How does a small protein get a grip on a surface made mostly of loops, where positively charged side chains sit among oily ones and exposed stretches of backbone? That is the problem posed by this site on a Rieske domain-containing protein from Bacteroidota. Every structure we discuss is predicted, and every verdict on binding is calculated from those structures rather than measured.

Here is the target: MLIKIANSPEEINFNGEGIALVTLAGKQICIIRNGDNYYACSATCPHASGDLAKGYIDVLGNIVCPVHQYKFNLKNGRHTGGEPYFLKTYQVQNQKDGIFLII

And here is the starting binder, an 81-residue miniprotein: NNYVDFLGEVGELDLGDGKSLEANVFYEPGNVVVIIVYFDSEDQGIIIYEKSEPAKSKEEALKIAKENVKEMLEIALKKLQ

Predicted starting complex, target first:
Amino acid sequence: MLIKIANSPEEINFNGEGIALVTLAGKQICIIRNGDNYYACSATCPHASGDLAKGYIDVLGNIVCPVHQYKFNLKNGRHTGGEPYFLKTYQVQNQKDGIFLII
Amino acid sequence: NNYVDFLGEVGELDLGDGKSLEANVFYEPGNVVVIIVYFDSEDQGIIIYEKSEPAKSKEEALKIAKENVKEMLEIALKKLQ
């Protein structure tokens, strides 16, 4: 299912780390801009519920939780160190008529 | 390139009390990967079962994942016993 989240990238309030927090269907979701690519994930770290919107994106493109520095691959939701924690991710589409999230 | 594409959720079991099992599908070039995630609460996800099989396209990968998902969810449910 496609949900429109903005009419253009400029409408998304990315912070200085390239992370924006949105609420969709009662869920808090991070939208991430890294270069020319967009990613989306749950805003809650699966390790200890840290706020990923207050984290950052490392040089490899992983989202880093600010609480215990757990890193998650934004393409597959896996913890980069091999622990079995899973971060739920969503596909982002940048189309002529808007920015869409696939749930 | 070593790109992994998320193809979507293909199955879910509601276990009650905010707990669930979720089957998520990824395409790696040449393979479909299905993971079963146990959510102990709304935001606490842990991979408890994973299976990878050959697949030549995203379409074939999704078909294989949908054919296997019931069995994989049943296996994962037994692991929670």

At the outset, the binder's fourth strand lies along the target, with Gly45 and Ile47 making backbone hydrogen bonds to target Phe86 and Pro84. Binder Ile35, Val37 and Phe39 gather around that same phenylalanine, while Glu22 pairs with target Lys88. Each trial modifies the best design so far and is judged against it.

## Trial 1: position 6

The predicted outcome of Phe6Tyr for engagement of the target is no real change. In the binder's first strand, the phenylalanine only grazes target Lys75 and Thr89. Tyrosine brushes Lys88 as well, but forms nothing firm. We keep the starting design.

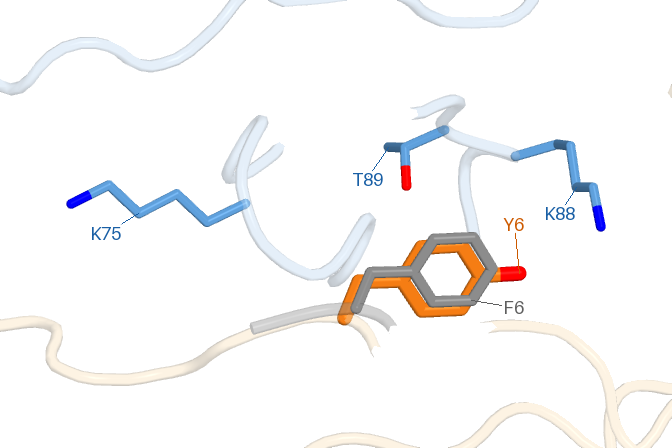
Phe6Tyr beside target Lys75, Lys88 and Thr89, with the old side chain gray, the new one orange and the target's residues blue. Each close-up shows one of several predicted models, with close polar atoms joined by dashes; the description keeps to bonds found in a majority of the models.

## Trial 2: position 44

With Gln44Lys introduced, the binder's predicted affinity rises. This fourth-strand glutamine hydrogen-bonds to target Ser49, whereas the lysine merely skims target Pro46, so the contacts do not explain the gain. Lys44 is carried forward.

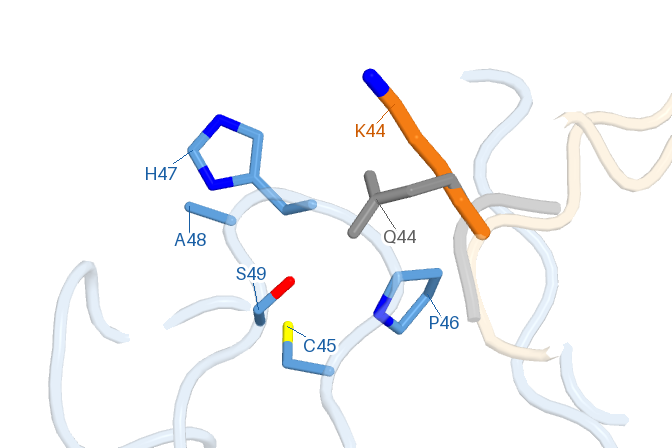
Gln44Lys near target Pro46 and Ser49.

## Trial 3: positions 45 and 70

Now the double mutant Gly45Ala and Lys70Glu: predicted binding is diminished. Alanine retains the backbone bond to target Phe86 and puts a methyl group against it, while binder Glu9 loses a salt bridge to target Lys88. Position 70, on the helix, makes no lasting contact either way. Crowding at 45 is plausible, though this pair cannot establish it, and we keep neither edit.

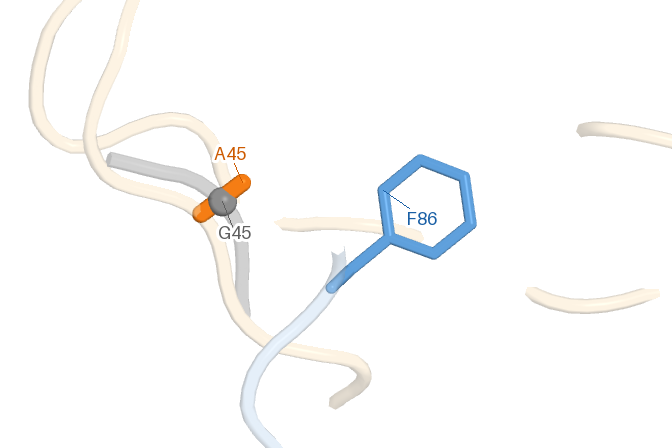
Gly45Ala beside target Phe86.

## Trial 4: positions 24 and 47

Here we examine Asn24Arg with Ile47Met, and predicted binding is enhanced. In the second strand, asparagine hardly reaches target Phe86, but the longer arginine hydrogen-bonds to the backbone of target Asn76. Methionine preserves the backbone bond to target Pro84 and nestles against Pro84 and Phe86, giving up isoleucine's contact with Arg78.

The binder also resettles. Its Phe6 now rests on target Lys75, its Phe39 moves from Phe86 to Leu87, and its Asp43 replaces Glu42 as the partner of target Lys27. We cannot divide the credit here, and both edits join the best design so far.

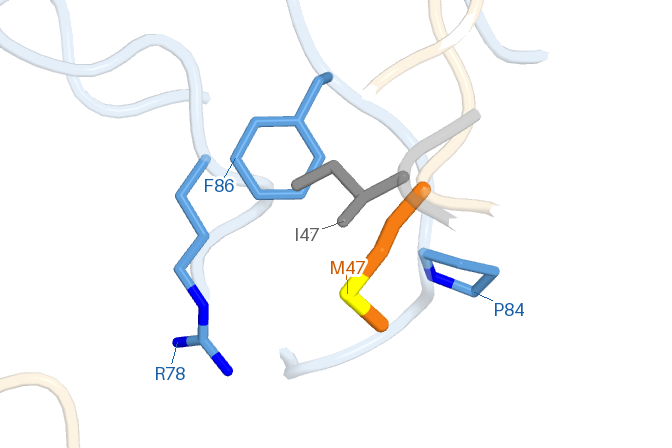
Ile47Met among target Arg78, Pro84 and Phe86.

## Trial 5: position 4

For Val4Glu, the computed outcome is essentially no change. This binder loop position, previously without a steady partner, gains a salt bridge to target Arg78, while binder Phe39 slips off Leu87. An exposed ion pair may scarcely repay the water it displaces. Valine stays.

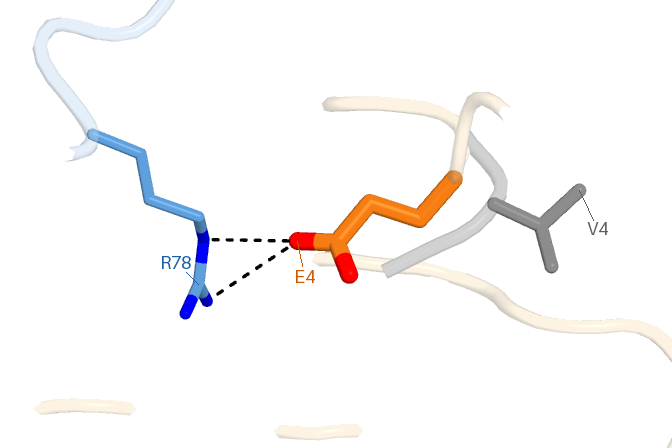
Val4Glu and target Arg78.

## Trial 6: positions 22 and 39

With Glu22Tyr and Phe39Met introduced, predicted affinity falls sharply. Tyrosine leans on target Lys88 but cannot replace glutamate's salt bridge. Methionine, in the third strand, touches Lys88 but misses Leu87. Although binder Glu9 picks up the lysine, binder Arg24 also comes close to it, positive against positive. Either edit could be responsible, and both are dropped.

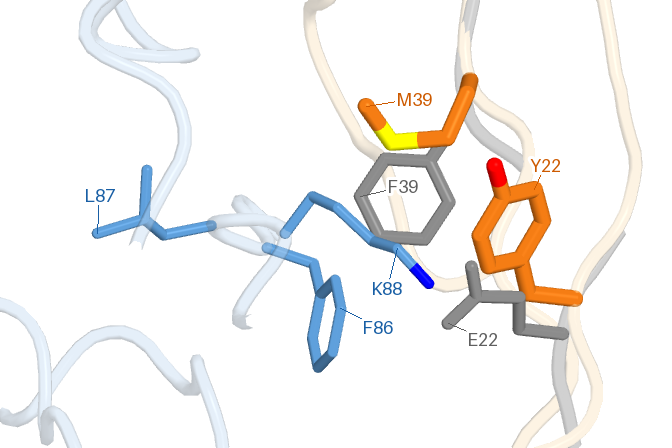
Glu22Tyr and Phe39Met near target Phe86, Leu87 and Lys88.

## Trial 7: positions 24 and 44

Next, the mutant Arg24Asn with Lys44Gln: modelled binding is greatly diminished. Asparagine gives up the bond to the target's Asn76 backbone. At binder position 44, lysine by now lies against target Thr44 and Pro46 and hydrogen-bonds to Ser49, and glutamine does much the same. That casts suspicion on position 24, without isolating it. Neither reversal is kept.

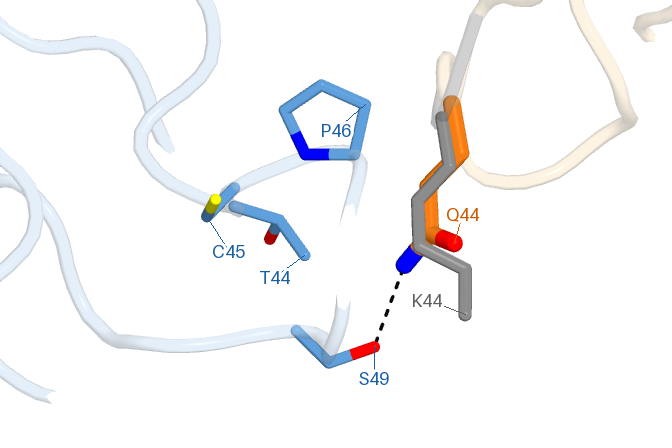
Lys44Gln beside target Thr44, Pro46 and Ser49.

## Trial 8: positions 45 and 47

We examine Gly45Val together with Met47Gly, and predicted binding is severely diminished. The original residues supply the backbone bonds to target Phe86 and Pro84, and the edited binder cannot be placed reliably at all. Valine may crowd the strand, or glycine may loosen it and remove its oily contact. We discard the pair.

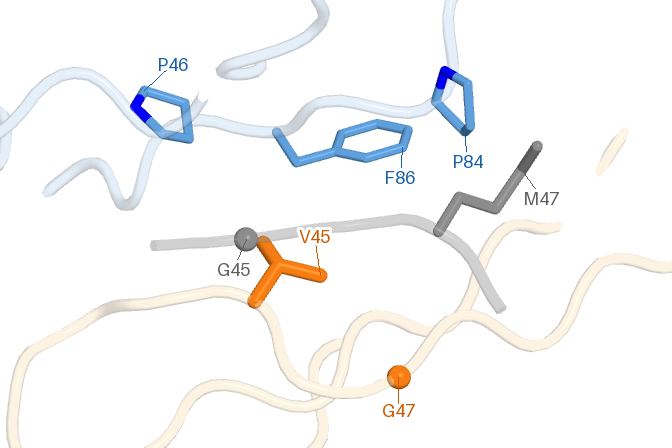
Gly45Val and Met47Gly with target Pro46, Pro84 and Phe86.

## Trial 9: positions 9 and 26

The outcome of Glu9Asp with Phe26Trp is no appreciable change in predicted engagement. Neither acid at binder position 9 holds the target steadily. At 26, in the second strand, tryptophan extends phenylalanine's contact with target Asn76 to Arg78 and Phe86. The broader contact brings no evident benefit, so neither edit is adopted.

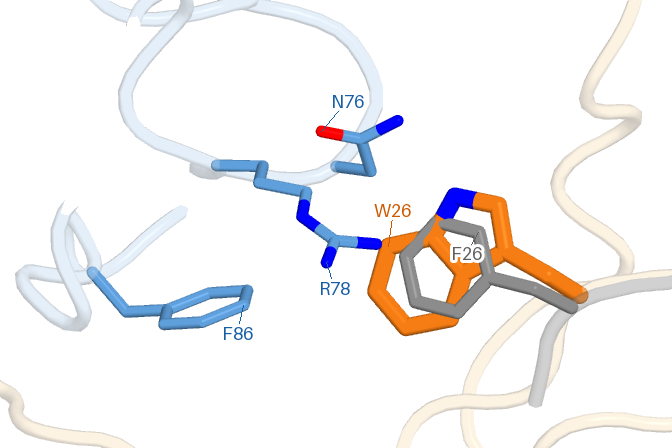
Phe26Trp among target Asn76, Arg78 and Phe86.

## Trial 10: positions 3 and 24

With Tyr3Asp and Arg24Trp introduced, computed affinity falls. The loop aspartate gains a salt bridge to target Lys75, and tryptophan lies against Phe86 and Lys88. But the bond to the Asn76 backbone disappears, the binder shifts, and its Phe6 leaves Lys75 and Asn76. The new contacts apparently do not make up for the old, and we keep neither edit.

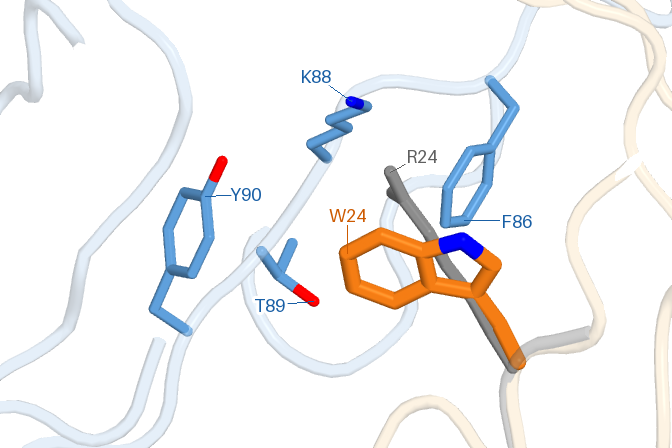
Arg24Trp near target Phe86, Lys88, Thr89 and Tyr90, with the old binder laid onto the new pose.

## Trial 11: position 3

In the mutant Tyr3Trp, predicted binding is preserved. Neither ring finds a steady partner on the target from this loop, which probably explains the indifference. Tyrosine remains.

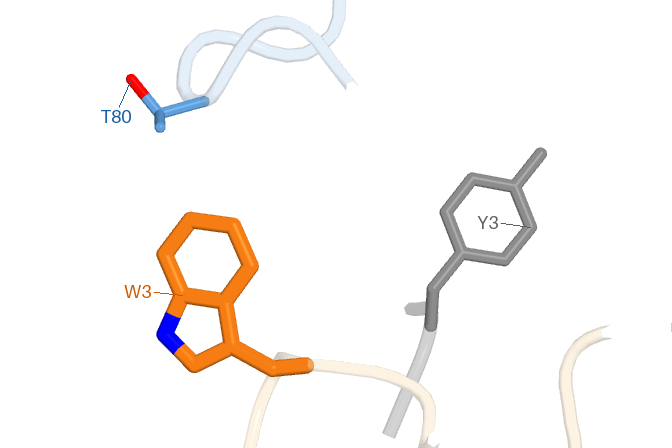
Tyr3Trp and target Thr80, with the old binder superposed on the new pose.

## Trial 12: positions 6 and 24

Here Phe6Leu is examined with Arg24Asn, and expected binding is strongly diminished. Leucine abandons target Lys75 and Asn76 and only brushes Thr89, Tyr90 and Gln91. Asparagine again lacks the backbone bond, so both residues lose their hold on Asn76, and the binder moves. Both edits are set aside.

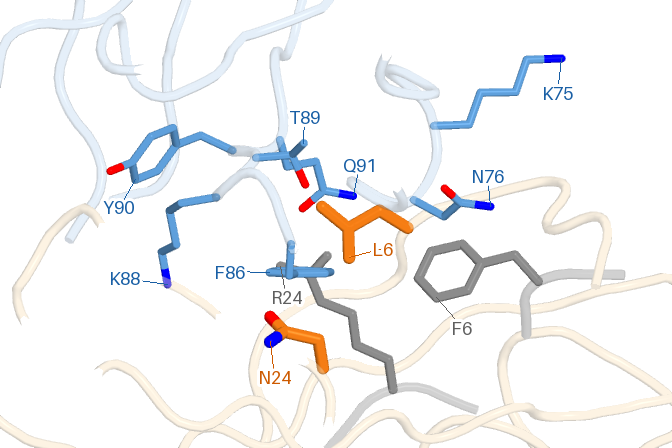
Phe6Leu and Arg24Asn around target Lys75, Asn76, Phe86 and Thr89.

## Trial 13: position 24

The outcome of Arg24Asn alone is a large predicted loss. The bond to the target's Asn76 backbone goes, the pose shifts, and binder Phe39 returns from Leu87 to Phe86. So this edit suffices for a loss like those in trials 7 and 12. Arginine stays, and I infer that its long reach and hydrogen-bond donors fix the binder's position in a way that neither asparagine nor tryptophan reproduces.

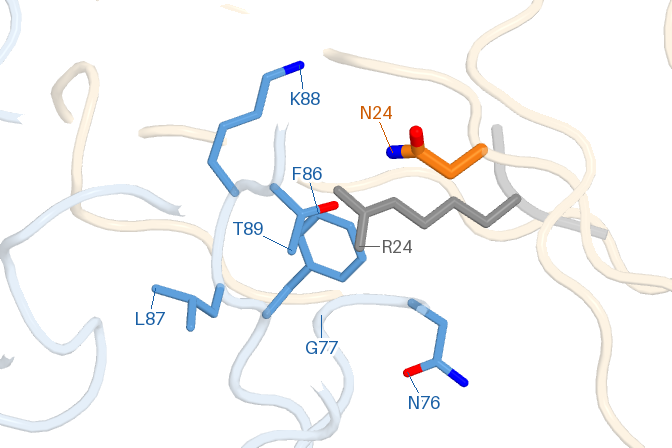
Arg24Asn with target Asn76, Phe86, Leu87 and Lys88.

## Trial 14: position 6

With Phe6His introduced, predicted affinity drops steeply. Where phenylalanine rests on target Lys75 and Asn76, the smaller, more polar histidine just grazes Lys75. The binder shifts, and its Arg24 loses the Asn76 backbone and approaches the like-charged Lys88. The ring at 6 seems to support the arginine's placement, so histidine is not kept.

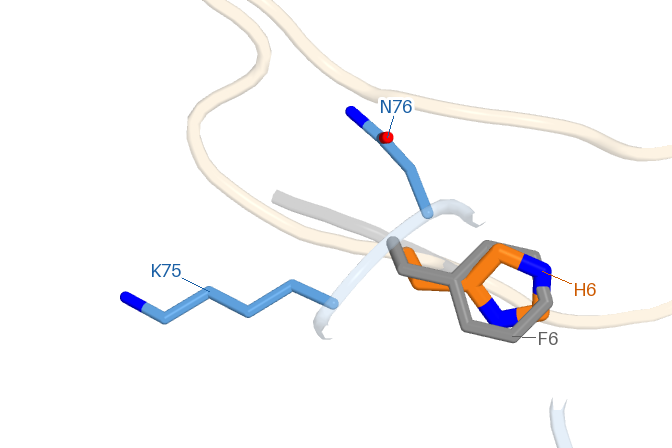
Phe6His near target Lys75 and Asn76, with the old binder laid onto the new pose.

## Trial 15: position 6

We return to the mutant Phe6Tyr, and predicted binding is enhanced. Both rings lie on target Lys75 and Asn76, so the contacts leave the hydroxyl's benefit unexplained. Notice, though, that this edit was neutral in trial 1, when the ring hardly met the target. Its value appears to depend on how the binder sits. Tyr6 enters the best design so far.

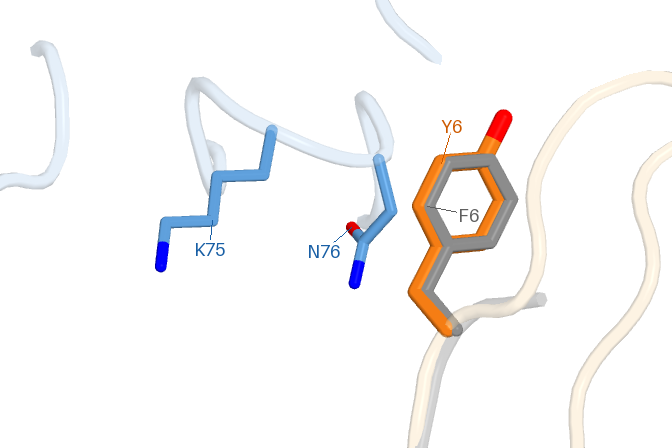
Phe6Tyr against target Lys75 and Asn76.

## Trial 16: position 4

Val4Glu is examined in this new setting, and modelled binding is largely unaffected. This time the glutamate forms no steady salt bridge, although binder Phe26 gains contact with target Arg78. With or without the ion pair, the edit offers no advantage, and valine stays.

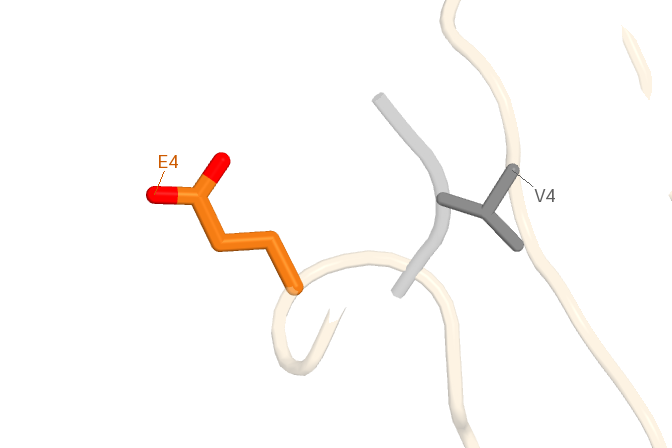
Val4Glu, with the old binder laid onto the new pose and no target residue near enough to draw.

## Trial 17: position 70

The predicted outcome of Lys70Glu is no meaningful change. Neither charge on this binder helix engages the target, and we retain lysine. This points to Gly45Ala as the likelier cause of the loss in trial 3, though the background has since changed.

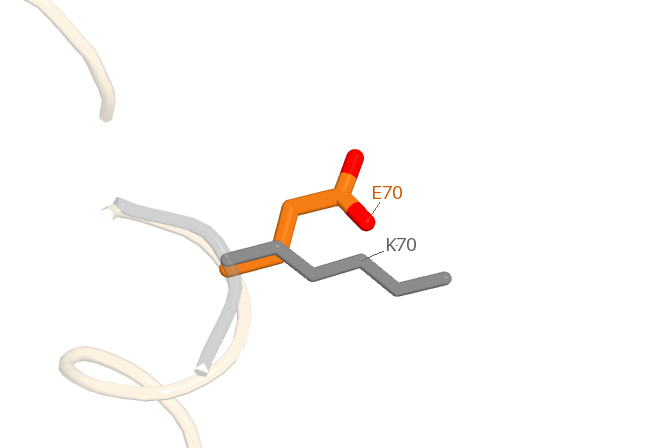
Lys70Glu, with no target residue close enough to show.

## Trial 18: position 45

With Gly45Asp introduced, predicted affinity falls drastically. Glycine's backbone bonds to target Phe86, whereas the aspartate variant yields no trustworthy placement. Taken with the alanine and valine trials, this suggests that the strand's close approach leaves little room for a side chain, and burying a charge would add to the cost. Glycine stays.

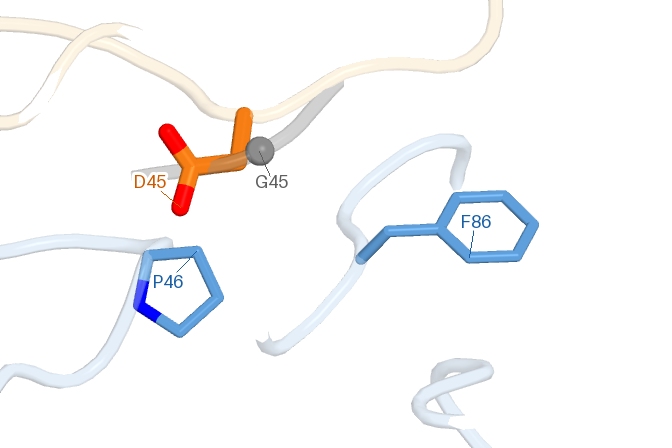
Gly45Asp with target Pro46 and Phe86.

## Trial 19: positions 26 and 35

For the mutant Phe26Leu with Ile35Lys, computed binding is diminished. Leucine all but loses target Asn76. Lysine, in the third strand, still touches target Phe86, but brings a charge to an oily contact. Binder Tyr6 also leaves Lys75, and binder Arg24 and Phe39 lose their contacts with Leu87. We cannot separate the edits, and keep neither.

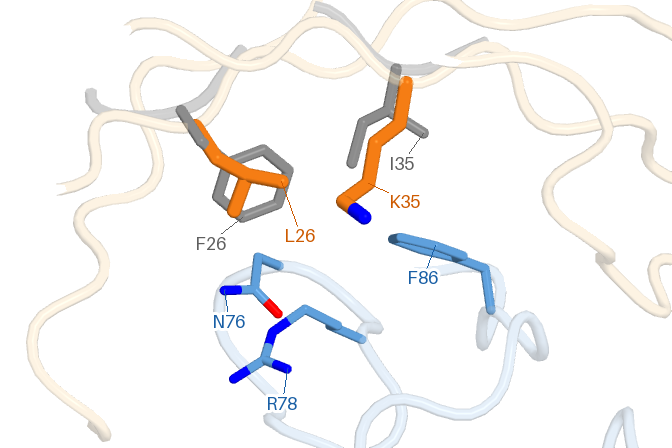
Phe26Leu and Ile35Lys near target Asn76, Arg78 and Phe86.

## The resulting design

The best design overall comes from trial 15 and carries Phe6Tyr, Asn24Arg, Gln44Lys and Ile47Met. Its interface is modelled with confidence, and it is predicted to bind far better than the starting design.

Its sequence is: NNYVDYLGEVGELDLGDGKSLEARVFYEPGNVVVIIVYFDSEDKGIMIYEKSEPAKSKEEALKIAKENVKEMLEIALKKLQ

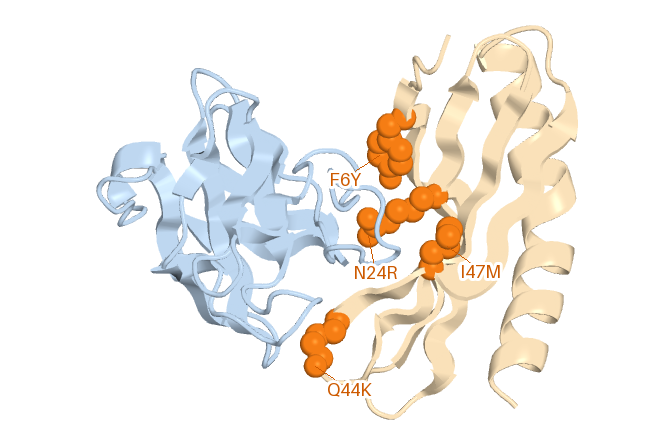
The final complex, with the target pale blue, the binder pale orange and the side chains that differ from the start as orange spheres.

So what does this target want? The predictions favor a binder strand bonded to the backbone of target Pro84 and Phe86, with glycine at binder position 45 and oily side chains nearby: Ile35, Val37, Ile46 and Met47, although methionine's own contribution is never isolated. They favor arginine at 24, reaching the backbone of target Asn76 and Leu87, and a six-membered aromatic ring at 6, preferably tyrosine, against target Lys75 and Asn76. Lysine is preferred at 44, beside target Pro46 and Ser49, for reasons that remain unclear.

On evidence from paired edits, they also favor keeping an aromatic at binder position 26, Phe39 against target Leu87, and Glu22 opposite target Lys88. Binder Asp43 adds a salt bridge to target Lys27, though it is never varied. Edits at binder positions 3, 4 and 70 show no predicted gain. Above all, the predictions argue against adding a side chain at 45, replacing the arginine at 24, or putting a smaller residue at 6.